# Nanobody design review: a DUF4939 domain-containing protein from Elapidae

Target, possibly one domain of the protein: IKGMGKKGGSSRPGAPVGAIARRRRTPKVPPLEVKYGGDPKELGFFLAQVWNHMEEYGEDFSSEAAKVRCVTRALEGTAAKWMVTLHNDNDPLLMNYDLFMTRLQGWIE

Starting nanobody, numbered sequentially rather than by an antibody scheme: QLQLVESGGGLVQAGGSMRLSCAASRNIDLDVMGWHRQAPGKQRELVAKIFEGFSRYADSVKGRFTISRDNTKNTVYLQMNSLKVEDTAVYYCAAKRLFGKEIYWGQGTQVTVSS

Computed backbone of the complex, before any changes:
């Protein structure tokens, strides 16, 4: 469908309506469509989905931490428990996408 | 250390096809593999890259070139169809660990497309 407003995200910045705290003009990045629960046999497929997502949208994230949050939102089960420990410890992995993904990848190694 | 050896280059007429191969000296399952090219007087540019079942292409080659890999042979291929004179370049195989910083390069193979 040609001509639909670019996902309606910005029909007009001039929408004045108490929008004083208008968020920055960052492109919307869709969430990952896949979840990962911690099964080592599924990790390779999950990593491929993440890689492809970042190839498409990586430049649209506001920070390394935002990339990490995109991935952690897709974690379930045992993987989510691991993510909770990172948050509880205020772990610097949460601020470094490459290092975070290296650690996650190590689950099958 | 990783060694990459390209093969398959040569002379081909416009409209023709050619397949490049790149053999890696170790397992490349966790590497993003790619092909770059450098025409005379120009900067090296990405042509295609692949990780697992996902591939990406430069706009100038979409629909004409296909990158693929054979994990049992640690080999990556570039199938080039509908070749144009503008595709003339030295083609380089490249490998980068998925989350590493170092890029490994092959020696390059010449592709010449004549009209």
């Amino acid at each position: 469908i040609k001509g639909m407003g670019k996902k309606g995200g910005s029909s007009r910045p001039g929408a004045p309506v108490g929008a004083i705290a208008r968020r920055r003009r960052t492109p919307k990045v869709p969430p990952l469509e896949v979840k990962y629960g911690g099964d080592p046999k599924e990790l390779g497929f999950f990593l491929a989905q993440v890689w492809n997502h970042m190839e498409e949208y990586g430049e649209d994230f506001s920070s390394e931490a935002a990339k990490v949050r995109c991935v952690t939102r897709a974690l379930e089960g045992t993987a989510a428990k691991w993510m909770v420990t990172l948050h509880n410890d205020n772990d610097p992995l949460l601020m470094n996408y490459d290092l975070f993904m290296t650690r996650l990848q190590g689950w099958i190694e | 250390q990783l060694q990459l050896v390209e093969s398959g280059g040569g002379l081909v007429q416009a409209g023709g096809s050619m397949r490049l191969s790149c053999a890696a000296s170790r397992n490349i399952d966790l590497d993003v593999m790619g092909w770059h090219r450098q025409a005379p007087g120009k900067q090296r540019e990405l042509v295609a890259k692949i990780f697992e079942g996902f591939s990406r292409y430069a706009d100038s080659v979409k629909g004409r070139f296909t990158i693929s890999r054979d994990n049992t042979k640690n080999t990556v291929y570039l199938q080039m169809n509908s070749l144009k004179v503008e595709d003339t370049a030295v083609y380089y195989c490249a490998a980068k660990r998925l989350f590493g910083k170092e890029i490994y390069w092959g020696q390059g193979t010449q592709v010449t497309v004549s009209s």

Every structure and binding outcome here is a computational prediction, not a measurement.

## F99Y

The binder's F99, in CDR3, rests against target Y97 and M101. If F99Y were made, binding would probably be about the same. The tyrosine hydrogen-bonds to target Y97 and reaches T102 and Q105, with a backbone hydrogen bond to the latter, while binder R97 also meets Q105. The cost of burying a hydroxyl may offset these additions. The starting design remains the parent, the best so far and the base for new mutations.

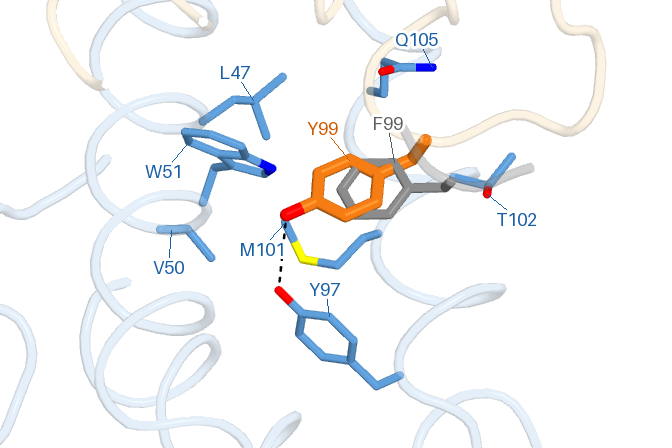
F99Y, with the old side chain in gray, the new in orange, and target L47, V50, W51, Y97, M101, T102 and Q105 in blue. In every panel, a dashed line is a polar contact in that particular model; the text follows the consensus of the predictions, so the two can differ.

## F54N

In CDR2, binder F54 covers target helix residues A48, Q49, W51 and N52. F54N probably impairs binding. The design has no reliable pose, perhaps because a small amide cannot replace a broad ring against the helix.

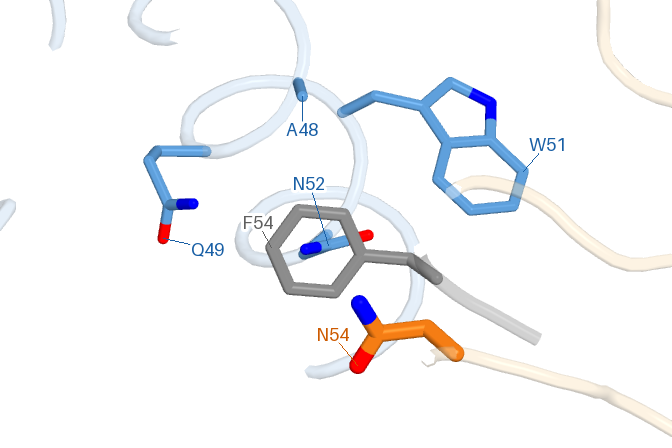
F54N beside target A48, Q49, W51 and N52.

## R56Y

Binder R56, also in CDR2, lies against target E55 and forms a salt bridge with E56. Following R56Y, the binder is expected to hold the target less tightly. No dependable complex emerges, and the likely cause is the loss of positive charge beside two glutamates.

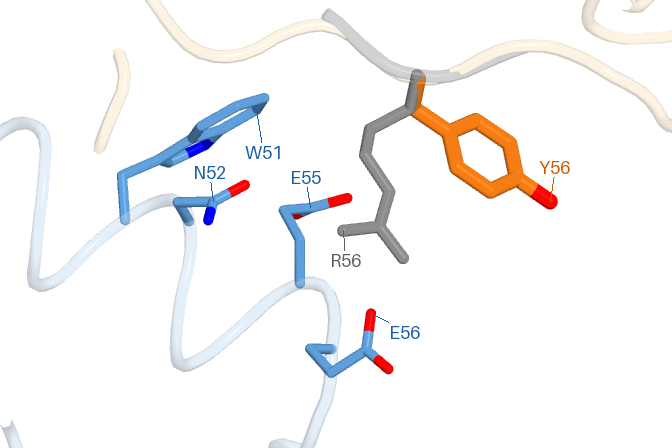
R56Y overlaid on the parent's pose, near target W51, N52, E55 and E56.

## L98G

The binder's L98, in CDR3, touches target W51. On this prediction, L98G would make binding much stronger. G98 makes a backbone hydrogen bond to target Q105, and binder F51, R97 and F99 gain contacts with target L47, Q105 and V50, respectively. Less bulk and a freer backbone may let the loop seat its neighbors better. This design becomes the parent.

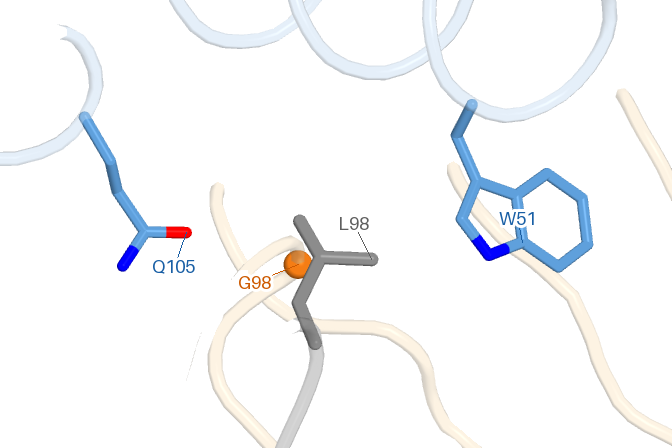
L98G with target W51 and Q105.

## F51V and R56S

In the parent's CDR2, F51 contacts target L47, A48 and W51, while R56 hydrogen-bonds to target N52 and pairs with E56. If F51V and R56S were made, binding would probably be severely compromised. The binder cannot be placed with confidence. A ring and a charge disappear together, so this design alone cannot apportion the loss.

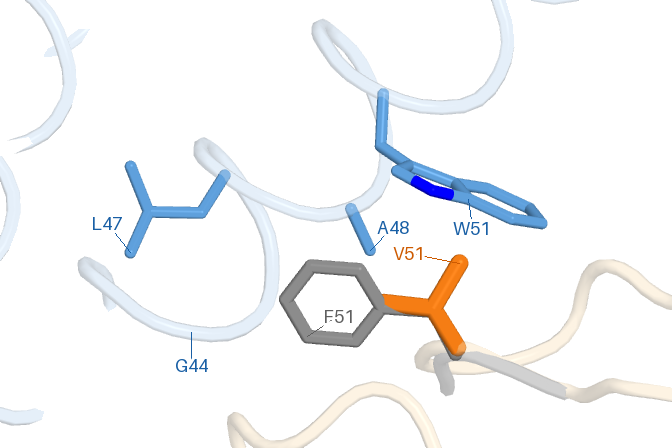
F51V from the double mutant, overlaid on the parent's pose near target G44, L47, A48 and W51.

## R97G

Binder R97, in CDR3, touches target Q105 and forms a salt bridge with E109. R97G probably impairs binding greatly. There is no trustworthy pose to inspect, but removal of the charge pair is a plausible cause.

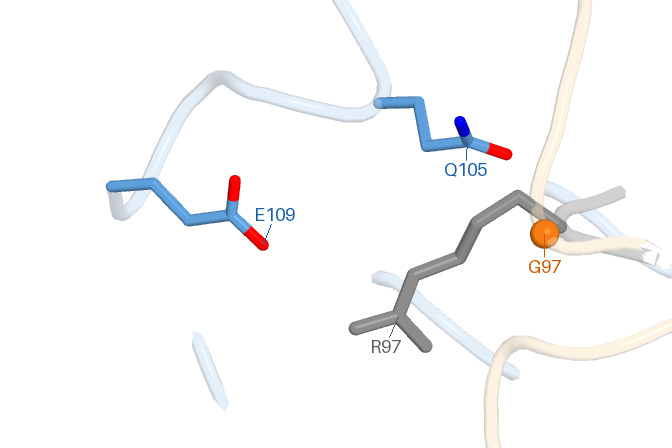
R97G overlaid on the parent's pose, with target Q105 and E109.

## F99Q

The parent's F99 sits among target L47, V50, W51, Y97 and M101, with backbone hydrogen bonds to T102 and Q105. Following F99Q, the binder is predicted to bind far less tightly. Its placement becomes uncertain, and a polar amide presumably suits this largely hydrophobic pocket much less well than an aromatic ring.

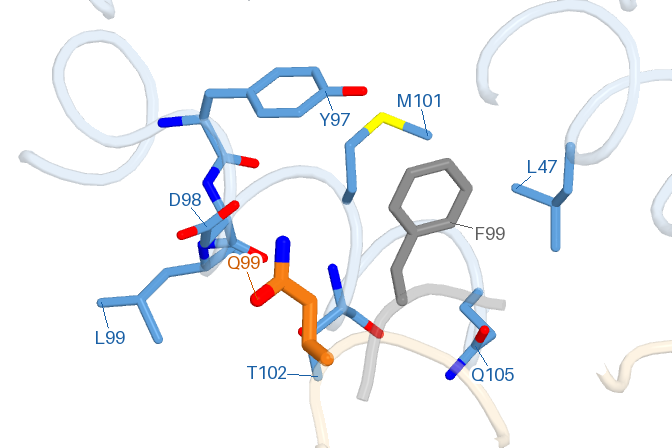
F99Q overlaid on the parent's pose, among target residues including L47, Y97, M101, T102 and Q105.

## F51V

Binder F51, against target L47, A48 and W51, now changes alone. On this prediction, F51V would make binding much weaker. Again no reliable pose results, even with binder R56 intact. Valine is probably too short to cover this nonpolar stretch of helix.

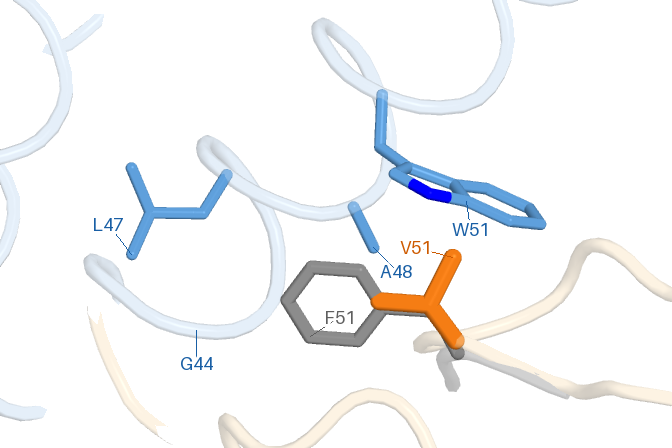
F51V alone, overlaid on the parent's pose near target G44, L47, A48 and W51.

## V32G

In CDR1, binder V32 leans on target W51. If V32G were made, binding would probably suffer badly. Glycine keeps no consistent contact, and binder R97's packing and G98's hydrogen bond with target Q105 both disappear. Binder R56 and K101 pick up target W51 and D98, respectively, but apparently cannot compensate for the missing nonpolar support beside the tryptophan.

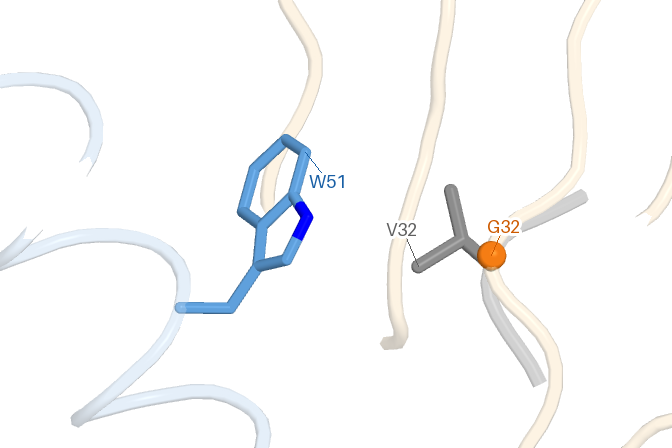
V32G beside target W51.

## F54P

The parent's F54 still spans target A48, Q49, W51 and N52. F54P probably weakens binding sharply. No convincing complex is found. Proline removes the aromatic face and constrains the CDR2 backbone, either of which could be responsible.

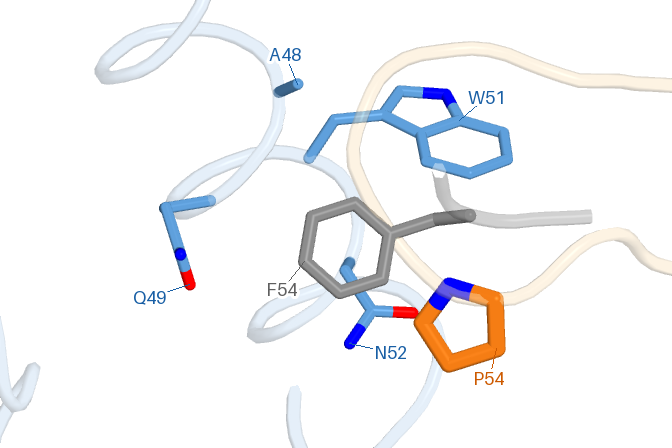
F54P overlaid on the parent's pose, with target A48, Q49, W51 and N52.

## E52M

Binder E52, in CDR2, touches only target A48. Following E52M, the binder is expected to bind more tightly. Methionine keeps that contact and extends to target G44 and F45, a nonpolar patch that likely suits it better than a carboxylate. Binder R56 gains packing with target W51 and E55 and a hydrogen bond to the N52 backbone, though binder R97's packing and G98's hydrogen bond with target Q105 are lost. The new parent carries L98G and E52M.

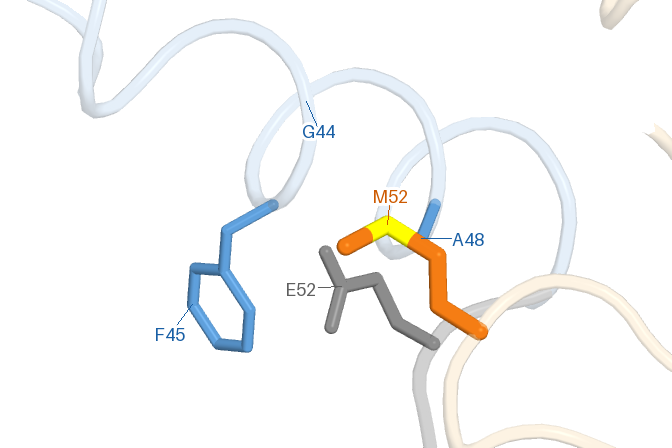
E52M with target G44, F45 and A48.

## R56E

Binder R56 now lies along target W51, E55 and E56, hydrogen-bonding to N52 and keeping its salt bridge with E56. On this prediction, R56E would make binding far weaker. The design lacks a dependable pose, consistent with repulsion between the new carboxylate and the target's glutamates.

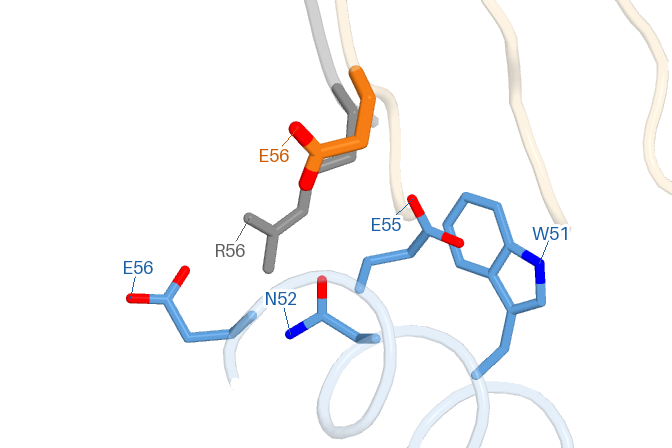
R56E near target W51, N52, E55 and E56.

## V32M and R97F

Binder V32 contacts target W51, and binder R97 pairs with target E109. If V32M and R97F were made, binding would probably be heavily compromised. M32 still meets the tryptophan, F97 touches target Q105 without a salt bridge, and binder F99 loses target V50. Either the lost charge or the longer side chain at 32 could contribute.

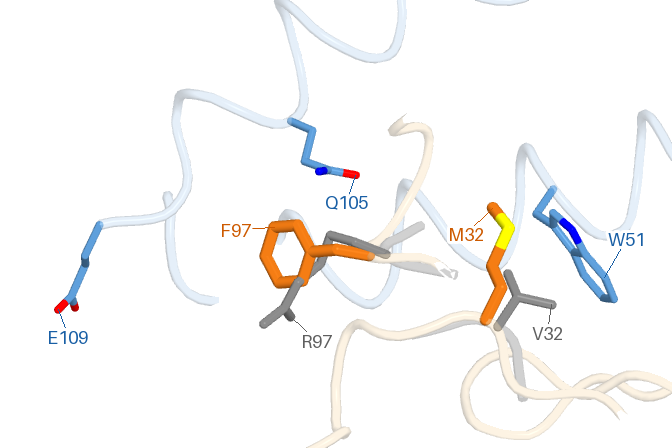
V32M and R97F with target W51, Q105 and E109.

## V32M

Here binder V32, next to target W51, is the only residue changed. V32M probably impairs binding severely even by itself. Methionine touches target I1 as well as W51, but binder M52 loses target F45 and binder F99 loses target V50. The longer chain seems to disturb how the other loops sit.

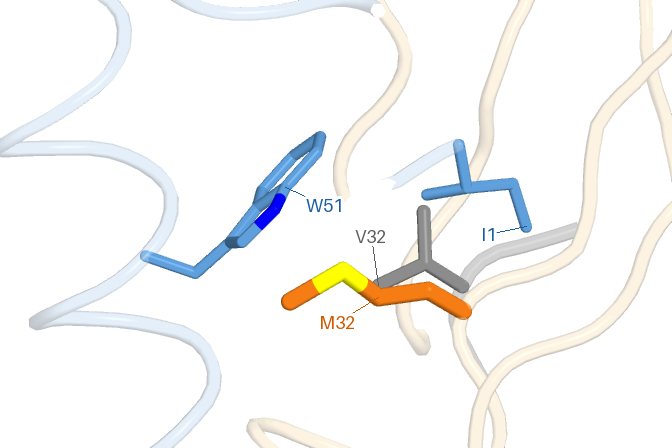
V32M with target I1 and W51.

## L30M and F51K

Binder L30, in CDR1, touches target I108, while binder F51 covers target L47, A48 and W51. Following L30M and F51K, the binder is predicted to bind less tightly. M30 adds target G44 and Q105, and K51 gives up target L47. Binder F99 loses target V50 and W51 and its backbone hydrogen bond to T102. Losing the ring at 51 would fit the F51V result, but neither mutation is tested alone.

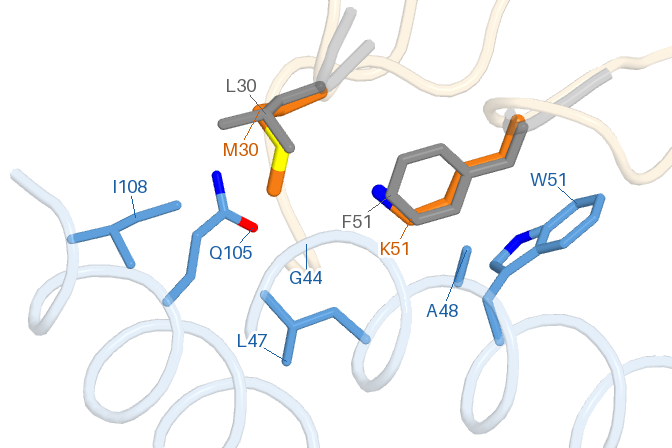
F51K and L30M with target G44, L47, A48, W51, Q105 and I108.

## R97N

The parent's R97 engages the target through its salt bridge with E109. On this prediction, R97N would make binding much weaker. Asparagine only grazes target Q105, and binder R56 loses its packing against target E56. As with glycine and phenylalanine, the missing positive charge is a likely factor.

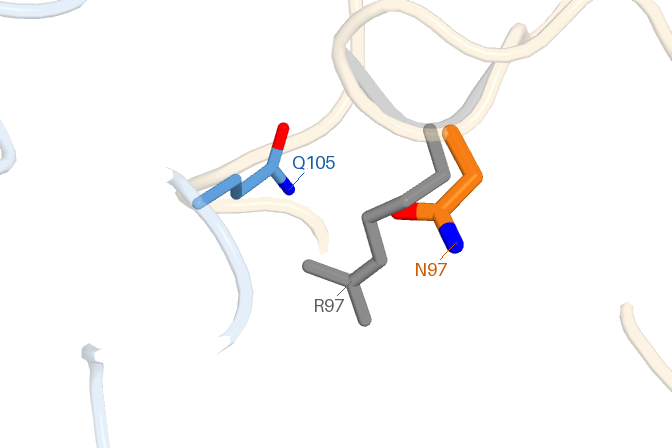
R97N near target Q105, with the parent overlaid on the new pose.

## M52V and R56L

Binder M52 covers target G44, F45 and A48, and binder R56 engages target W51, N52, E55 and E56. If M52V and R56L were made, binding would probably be greatly reduced. V52 reaches only target A48, while L56 keeps target W51 and E55 but makes no hydrogen bonds or salt bridge. Shorter reach and lost polar interactions may both matter.

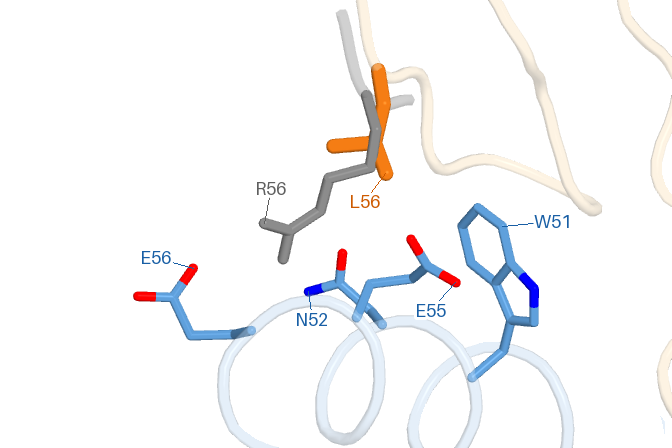
R56L from the double mutant, with target W51, N52, E55 and E56.

## V32I and K101T

Binder V32 rests on target W51, and binder K101, in CDR3, touches target D98. Together, V32I and K101T probably improve binding. The pose shifts, with I32 contacting target I1 and W51 and T101 just brushing target T102. Binder L30 trades target I108 for G44, framework H36 meets target M4, and binder K96 meets target I1, while binder F99 loses target V50. Isoleucine may add useful bulk while keeping valine's branched shape, but the gain cannot be assigned to either mutation. Both are kept.

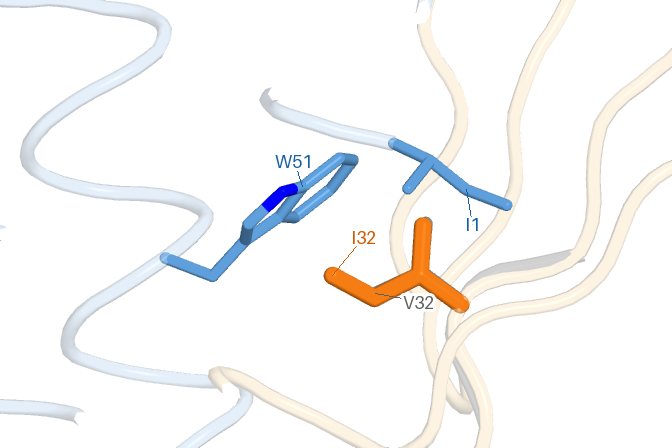
V32I with target I1 and W51, the parent overlaid on the new pose.

## V32I, E52M, L98G and K101T together

The best design carries these four mutations, has a confidently modelled interface, and is predicted to bind far better than the starting nanobody.

Final sequence: QLQLVESGGGLVQAGGSMRLSCAASRNIDLDIMGWHRQAPGKQRELVAKIFMGFSRYADSVKGRFTISRDNTKNTVYLQMNSLKVEDTAVYYCAAKRGFGTEIYWGQGTQVTVSS

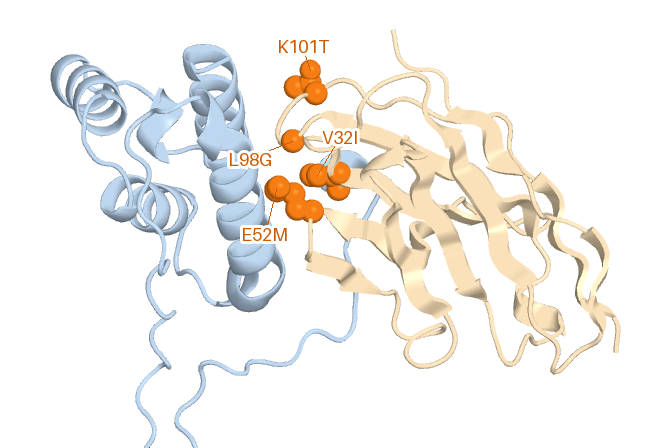
The whole final complex, with the target pale blue, the binder pale orange and side chains that differ from the start as orange spheres.

## What this target wants from a binder

The predictions favor nonpolar packing around target W51 and its helix. Binder F51 and F54 lay rings against that helix, and F99 fills the pocket between it and target Y97 and M101. Tyrosine at 99 does about as well in the starting design, despite making more contacts. Methionine at binder position 52 extends the packing to target G44 and F45.

Two binder arginines are favored alongside this core, R56 for target E56 and R97 for target E109. Binder K49 also pairs with target E55, and the final pose engages the target's N-terminal residues through H36, K49, A94, K96 and I103, though none of these positions is tested.

Fit appears to matter more than size. Binder position 32 does best with valine, or isoleucine alongside K101T, while glycine is preferred over leucine at 98. The predictions argue against removing the rings at binder positions 51, 54 or 99, neutralizing either arginine, placing an acid at 56, or putting glycine or methionine at 32.